Side-chain variants of a minibinder against a Deinococcus hopiensis response regulator

Target sequence: MSPRTPVSLLLVDDSPIDIYLVQLALDTLGFPVHLEVIFESQEALKRLQSAPAPDVLLMDMYMPGLNGLEVLQALKGTLGGARVVLWSAGVRPEEVAVVQAAGAEAYLEKPLDNAALLSTLQTLLGQVDRRAS

Starting binder sequence: MSERERIIRKELKRFKMLLDELRERKDLIADVDMVLRLIDGIEAKIDAYRTEADFEEIRQDVIDLIATFEEQKALKAAQQ

The predicted pose of the binder on its target:
């Protein structure tokens, strides 16, 4: 793997299970990924305001304190070129437009099975790589 | 069913889906069925809990579930 291609992923999620499933999926995929995990929305907001943006932000919509939409609204215009995806256990169609207006590229339902999770992560992380990598 | 119950049930369902795949492939963990039984126990507590303390026990059981999965991974690796 070339240093020019490492993908940084910030996962913001308060679910131990979902965090663990992502960790296992990344291990399975073998992508050169730098994974950072934050469990609480207030900590995520502080991190995103005070440090370099990740290549990919994958953030849970439903968290105690600030929810994912509120975190995005607080960050409006400050994430540079990061790809921002929100996800949740259930996506209501009417929420998608609001989340995208706040700066998310997509709002996805958390995949039910592991194959779908692997495919989702592969798509999100693979699209960050430069064309000539 | 409360929002937090709905969320944790879906999380457990996703974990069960992984465990079913691992059972079929007979790979990664030593005793899939034992971990599945732990999930069944957590689901039963979700069905029956009455207090915030009971729900906090459920949250702790989820953390312990993950630790148990890791133990089964280590046991599988050691069987090589």
């Amino acid at each position: 793997m070339s240093p020019r291609t490492p993908v940084s992923l910030l996962l913001v999620d308060d679910s131990p299970i979902d965090i663990y499933l992502v960790q296992l999926a990344l291990d399975t995929l073998g992508f050169p990924v730098h994974l950072e995990v934050i469990f609480e929305s207030q900590e995520a907001l502080k991190r995103l305001q005070s440090a370099p943006a990740p290549d990919v932000l994958l953030m849970d919509m439903y968290m105690p304190g600030l929810n994912g939409l509120e975190v995005l609204q607080a960050l409006k215009g400050t994430l540079g070129g990061a790809r921002v995806v929100l996800w949740s256990a259930g996506v209501r169609p009417e929420e998608v437009a609001v989340v995208q207006a706040a700066g998310a590229e997509a709002y996805l339902e958390k995949p039910l099975d592991n194959a779908a999770l692997l495919s989702t992560l592969q798509t999100l992380l693979g699209q960050v790589d430069r064309r000539a990598s | 069913m409360s929002e937090r119950e709905r969320i944790i049930r879906k999380e457990l369902k996703r974990f069960k889906m992984l465990l079913d795949e691992l059972r079929e492939r007979k790979d990664l963990i030593a005793d899939v069925d034992m971990v599945l039984r732990l999930i069944d126990g957590i689901e039963a507590k979700i069905d029956a809990y009455r207090t915030e303390a009971d729900f906090e026990e459920i949250r702790q059981d989820v953390i312990d579930l993950i630790a148990t999965f890791e133990e089964q991974k280590a046991l599988k690796a050691a069987q090589q």

The target came from a Deinococcus hopiensis response regulator containing a CheY-like receiver domain and an AraC-type DNA-binding domain. Its site comprised a helical face (P16, I17, D18, Y20, L21, L24, D27 and T28), neighbouring loop residues (D14, S15, A89, G90 and R92) and the stretch from E109 to N114. The 80-residue binder met it with helices 1 and 3. All structures and changes in binding described here were computed, and none was measured. Each variant was built on the running best, initially the starting design, and compared with it.

The first variant carried I66M in binder helix 3, where the isoleucine lay against target P16, I17 and Y20. Predicted binding was weaker. Methionine reached the same three residues, and new contacts appeared elsewhere, so the contacts did not explain the loss. The edit was dropped.

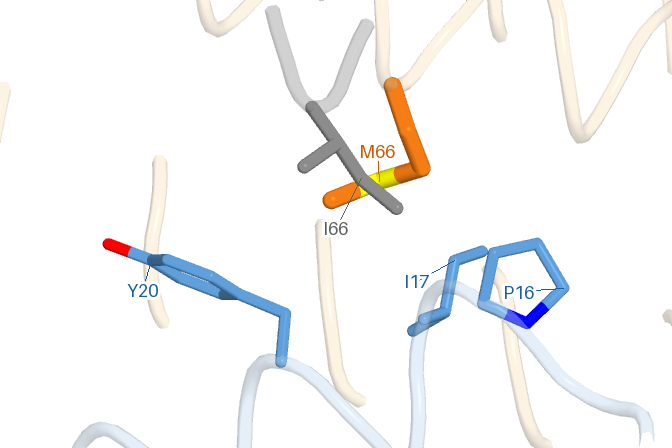
Binder edit I66M with target P16, I17 and Y20; close-ups show the old side chain in gray, the new one in orange and target residues in blue. Only one of the repeated predictions is pictured each time, with dashes for its possible hydrogen bonds; a bond that most other predictions lack is treated as absent in the text.

E11D and F15L in helix 1 were next combined with I66H. Binder E11 had hydrogen-bonded to target S15 and touched I17, close to the like charge of D18, while binder F15 had covered target I17, Y20 and L21. This variant also had weaker predicted binding and was set aside. Binder D11 made no lasting contact, and L15 and H66 kept only target I17. Reduced coverage of the hydrophobic helical face was a plausible cause, although no single edit could be blamed.

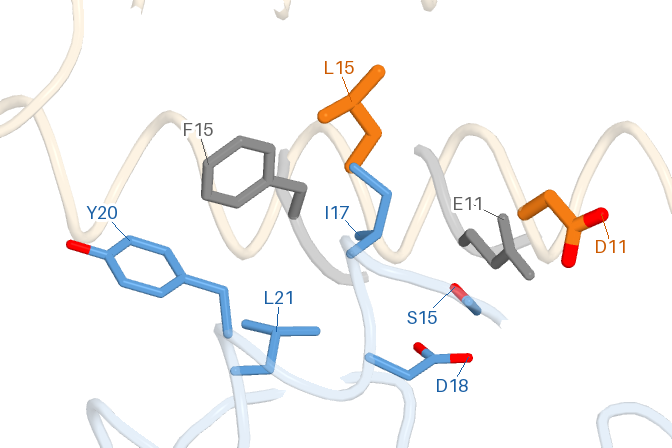
Binder edits F15L and E11D with target S15, I17, D18, Y20 and L21.

R14Y replaced a helix 1 arginine that formed a salt bridge with target D18 and rested on K110, P111 and L112. Predicted binding became stronger, making this the running best. The tyrosine lay against target D18, L21 and K110, while binder I63 gained target I17 and binder F69 lost target Y20. Aromatic packing and removal of a positive charge beside target K110 may have outweighed the lost salt bridge.

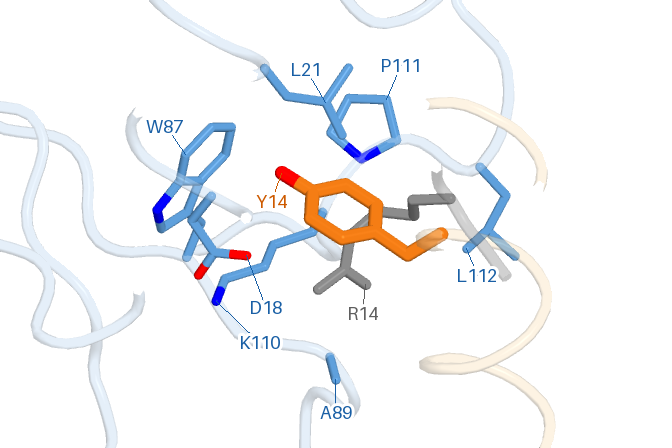
Binder edit R14Y with target D18, L21, K110, P111 and L112.

Y14K, R25D and I66W were then introduced together. They removed that tyrosine, an isoleucine now touching target I17 and Y20, and a helix 1 arginine that paired with target D27 and hydrogen-bonded to T28 and the L24 backbone. Predicted binding was far weaker, and the edits were discarded. The binder could not be placed reliably, leaving its new contacts unknown. Repulsion between binder K14 and target K110, or binder D25 and target D27, was possible but unproven.

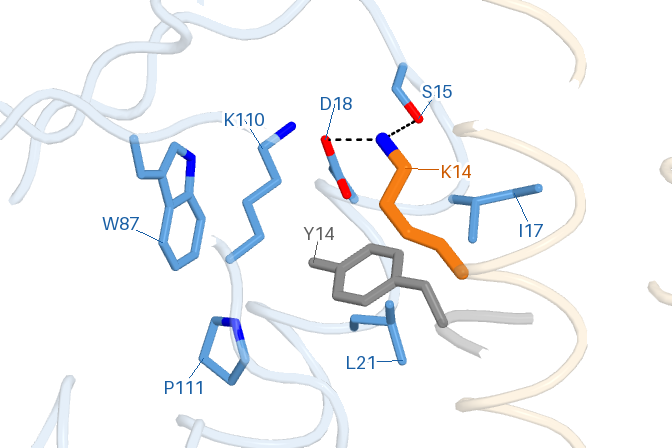
Binder edit Y14K with target D18, L21, W87 and K110.

E21I altered a helix 1 glutamate that touched and hydrogen-bonded to target N114. Predicted binding was essentially unchanged, so the running best stood. Isoleucine still met target N114, and its nonpolar contact perhaps offset the missing hydrogen bond.

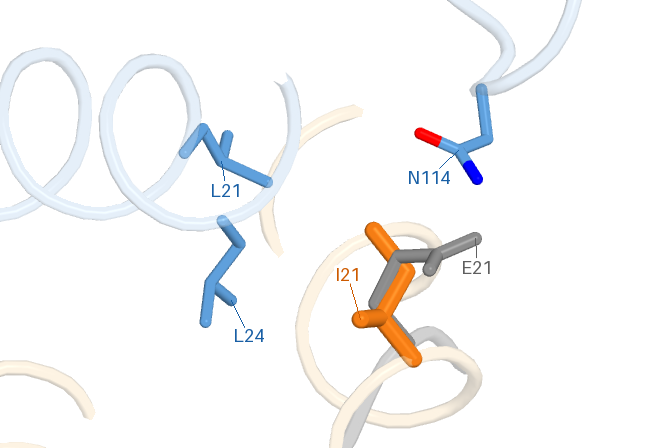
Binder edit E21I with target L21, L24 and N114.

The next variant joined E21I to Y14R and V32P. Binder E21 had engaged target N114, binder Y14 had touched target D18, L21 and K110, and V32 in binder helix 2 had no persistent target contact. The combination gave stronger predicted binding and became the running best. Binder R14 recovered its salt bridge to target D18 and its original packing, binder I21 met target N114, and binder K10 gained target L112. Binder P32 made no steady contact. Because arginine had earlier ranked below tyrosine and E21I alone had been neutral, the proline or an interplay among the edits may have adjusted the binder's shape. The contacts did not settle the cause.

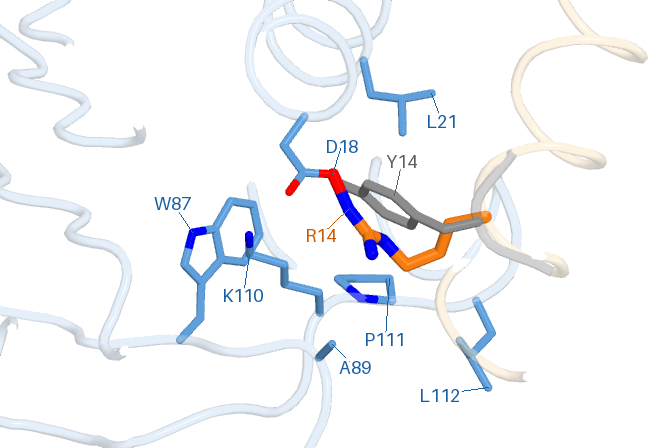
Binder edit Y14R with target D18, L21, K110, P111 and L112.

K10H exchanged a helix 1 lysine that formed a salt bridge with target E109 and touched L112. There was little change in predicted binding, and lysine was retained. Histidine contacted target A89, E109, K110 and L112 and hydrogen-bonded to the K110 backbone, which may have compensated for the lost charge pair.

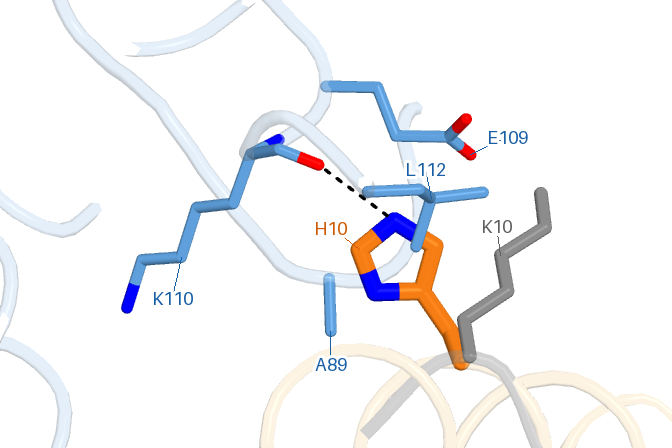
Binder edit K10H with target A89, E109, K110 and L112.

I21Q put a polar side chain where isoleucine had rested on target N114. Predicted binding held level, and the edit was not kept. Glutamine preserved the contact and added a hydrogen bond to the same residue, suggesting that either chemistry suited this position.

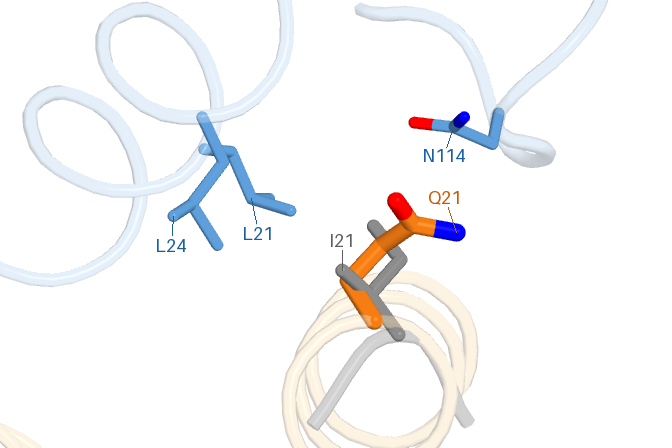
Binder edit I21Q with target L21, L24 and N114.

F15Y added a hydroxyl to a ring that, in the running best, touched only target I17. The two designs were comparable in predicted binding, and phenylalanine stayed. Tyrosine made the same contact, its hydroxyl apparently finding no partner on the target.

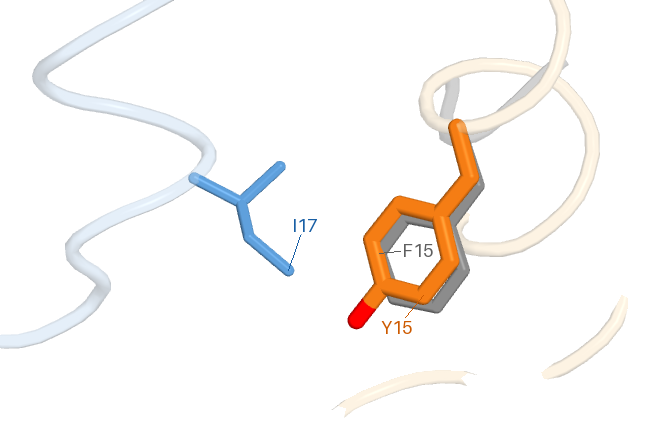
Binder edit F15Y with target I17.

E11L, R25S and V62E followed as a group. Binder E11 had touched target A89 near D18, binder R25 had engaged target L24, D27 and T28, and V62 in binder helix 3 had met target I17. Predicted binding remained about the same, and none was adopted. Binder L11 and E62 kept their predecessors' packing partners, whereas S25 lost steady contact with the target. Either the arginine's polar network contributed little, or its loss was balanced by gains such as relief of the repulsion near target D18.

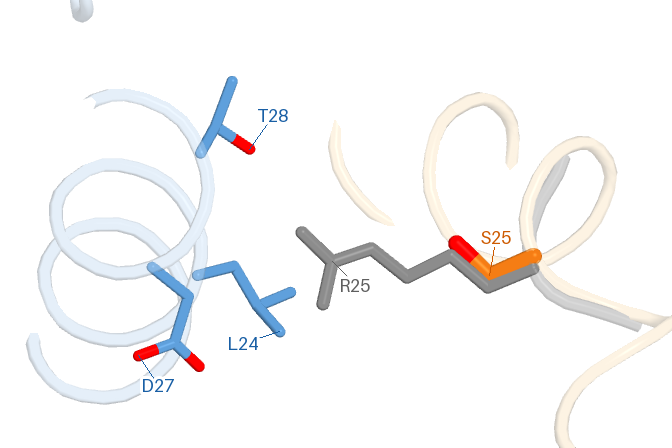
Binder edit R25S with target L24, D27 and T28.

R14D reversed the charge of the residue that paired with target D18 and lay along K110, P111 and L112. Predicted binding weakened sharply, and arginine was kept. The aspartate lost all of this packing and placed a negative charge near target D18, while binder K13 lost target L112. A short acid probably failed on both reach and charge, since the larger arginine and tyrosine had each spanned target D18 and K110.

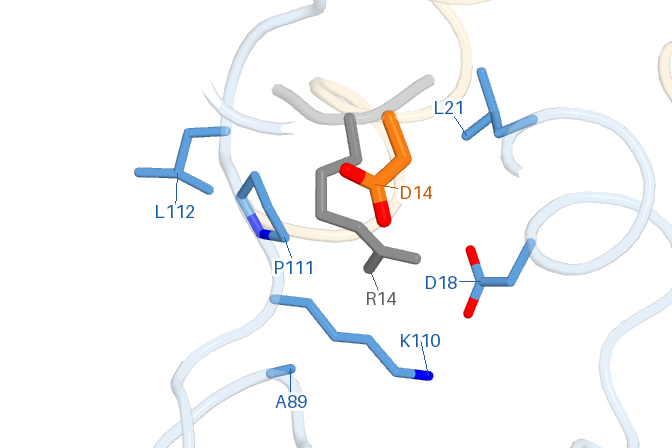
Binder edit R14D with target D18, K110, P111 and L112.

E11P, F15N and L18Y changed three helix 1 residues, which had respectively contacted target A89, target I17, and target Y20 and L21. The result was much weaker predicted binding, and the variant was rejected. Binder P11 and N15 only grazed their partners, although binder Y18 reached target Y20, L21 and L24. Binder K10, R14 and R25 each lost a contact as well. Proline may have distorted the helix and asparagine may have uncovered target I17, but the effects could not be separated.

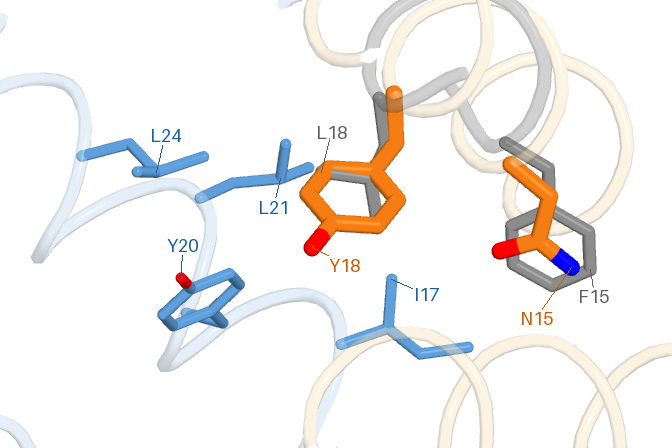
Binder edits L18Y and F15N with target I17, Y20, L21 and L24.

V62A shortened a helix 3 side chain lying on target I17. This made no appreciable difference to predicted binding, and valine remained. Alanine still reached target I17, so the extra bulk appeared dispensable.

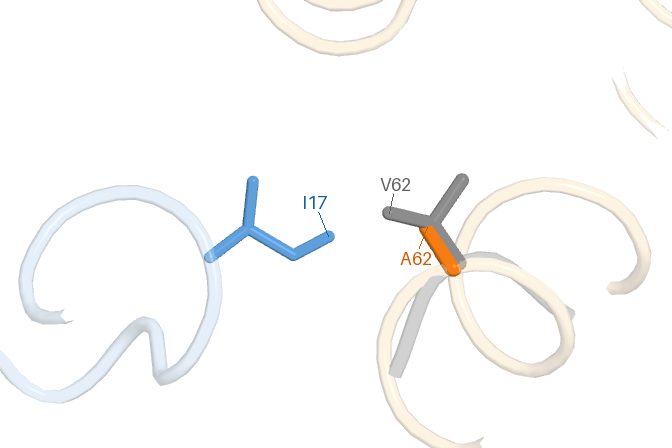
Binder edit V62A with target I17.

R59V replaced a helix 3 arginine that brushed target D14, S15, P16 and I17. With predicted binding about equal, the running best was retained. Valine made only a glancing contact with target I17, consistent with a position at the rim of the interface.

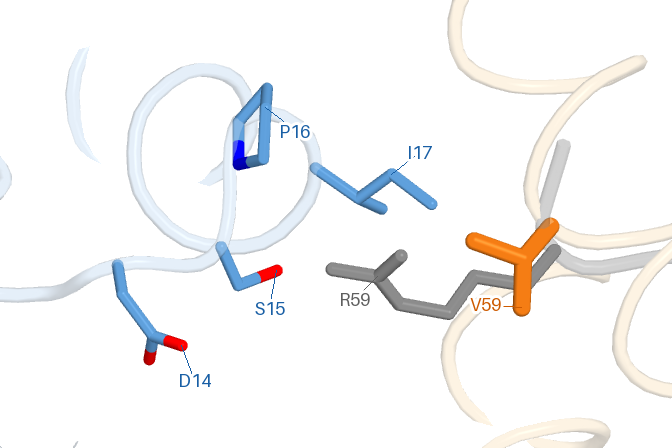
Binder edit R59V with target D14, S15, P16 and I17.

I21N substituted a small amide for the isoleucine against target N114. Predicted binding was again similar, and the edit was not carried forward. Asparagine hydrogen-bonded to target N114 and touched L24, further suggesting that polar and nonpolar contacts were interchangeable here.

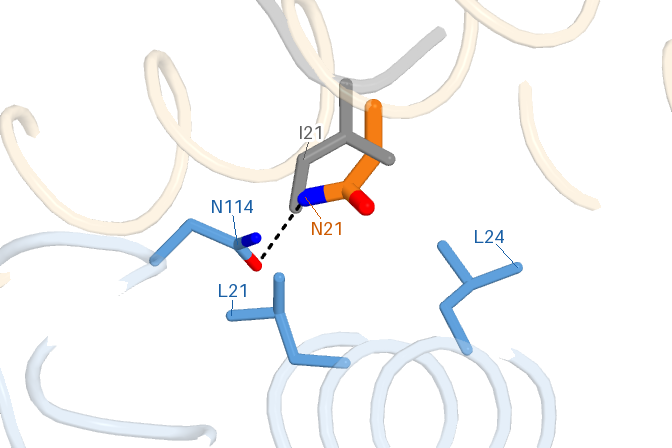
Binder edit I21N with target L21, L24 and N114.

I66W, now made alone, enlarged the residue resting on target I17 and Y20. Predicted binding scarcely moved, so isoleucine stayed. Tryptophan shifted to target Y20 and L24, while binder E70 lost its hydrogen bond and packing with target Y20, perhaps an even exchange. This hinted that tryptophan alone had not caused the earlier loss with Y14K and R25D, although the background differed.

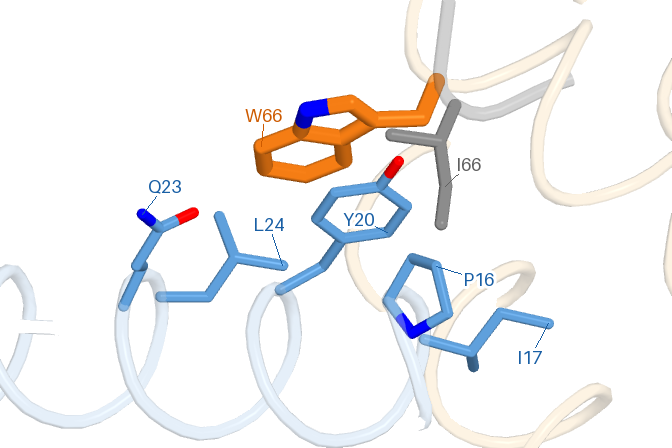
Binder edit I66W with target P16, I17, Y20, Q23 and L24.

R25Y replaced the arginine that engaged target L24, D27 and T28. The variant roughly matched the running best in predicted binding and did not displace it. Tyrosine kept the packing against target L24 and the hydrogen bond to T28, implying that the salt bridge to target D27 was not essential.

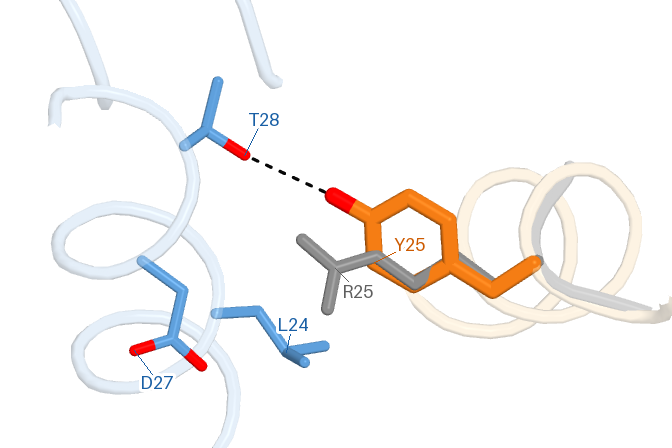
Binder edit R25Y with target L24, D27 and T28.

L36F in helix 2 was combined with F55Y and R59E in helix 3. Binder L36 and F55 had no stable target contacts, and R59 only skimmed target D14 through I17. Predicted binding was neither clearly stronger nor weaker, and the edits were left out. Binder F36 and Y55 likewise found no steady partner and E59 just grazed target I17, which probably explained the indifference.

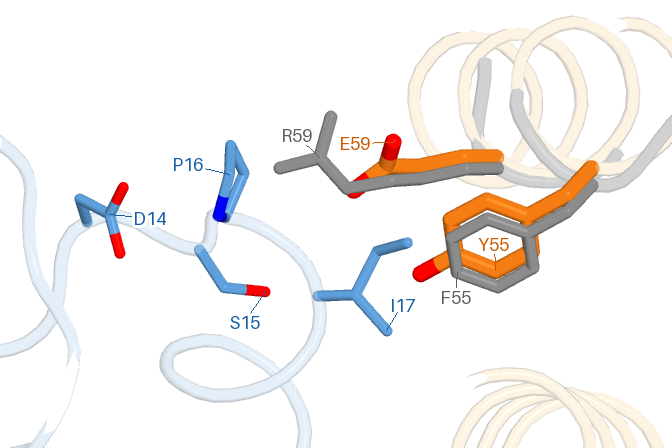
Binder edits R59E and F55Y with target D14, S15, P16 and I17.

The overall best design was the variant made by Y14R, E21I and V32P. With arginine restored, it differed from the start only by E21I and V32P. Its interface was modelled with confidence and its predicted binding was far stronger than that of the start, a gain that the direct contacts of those two residues did not explain.

Final binder sequence: MSERERIIRKELKRFKMLLDILRERKDLIADPDMVLRLIDGIEAKIDAYRTEADFEEIRQDVIDLIATFEEQKALKAAQQ

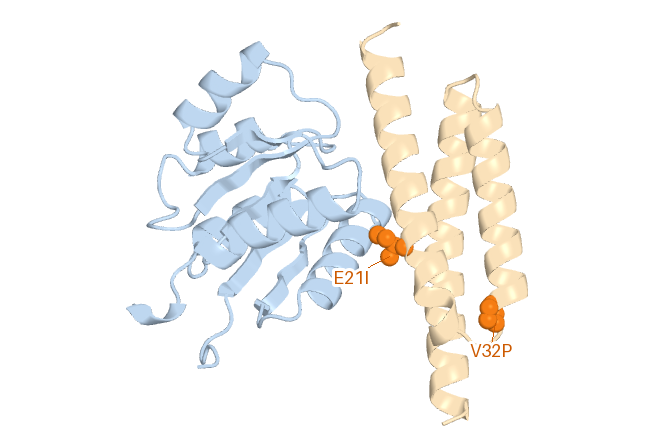
The final complex, with the target in pale blue, the binder in pale orange and the side chains changed by E21I and V32P as orange spheres.

Against this target, the predictions favored a large side chain at binder position 14 spanning target D18 and K110, either arginine, as in the best design, or tyrosine. They also favored hydrophobic cover for target I17, Y20 and L21, supplied by binder F15, L18 and I66, with V62 and I63 alongside. Tyrosine at binder position 15, alanine at 62 and tryptophan at 66 were tolerated. Binder K10, K13 and M17 lined target L112, and binder E70 hydrogen-bonded to target Y20. Binder positions 10, 21, 25 and 59 accepted other chemistries, and P32 belonged to the favored combination without a demonstrated role of its own. The predictions argued strongly against aspartate at binder position 14, and also against methionine at 66. On the less certain evidence of combined edits, they disfavored smaller residues at 15, proline or aspartate at 11, histidine at 66, and lysine at 14 together with aspartate at 25.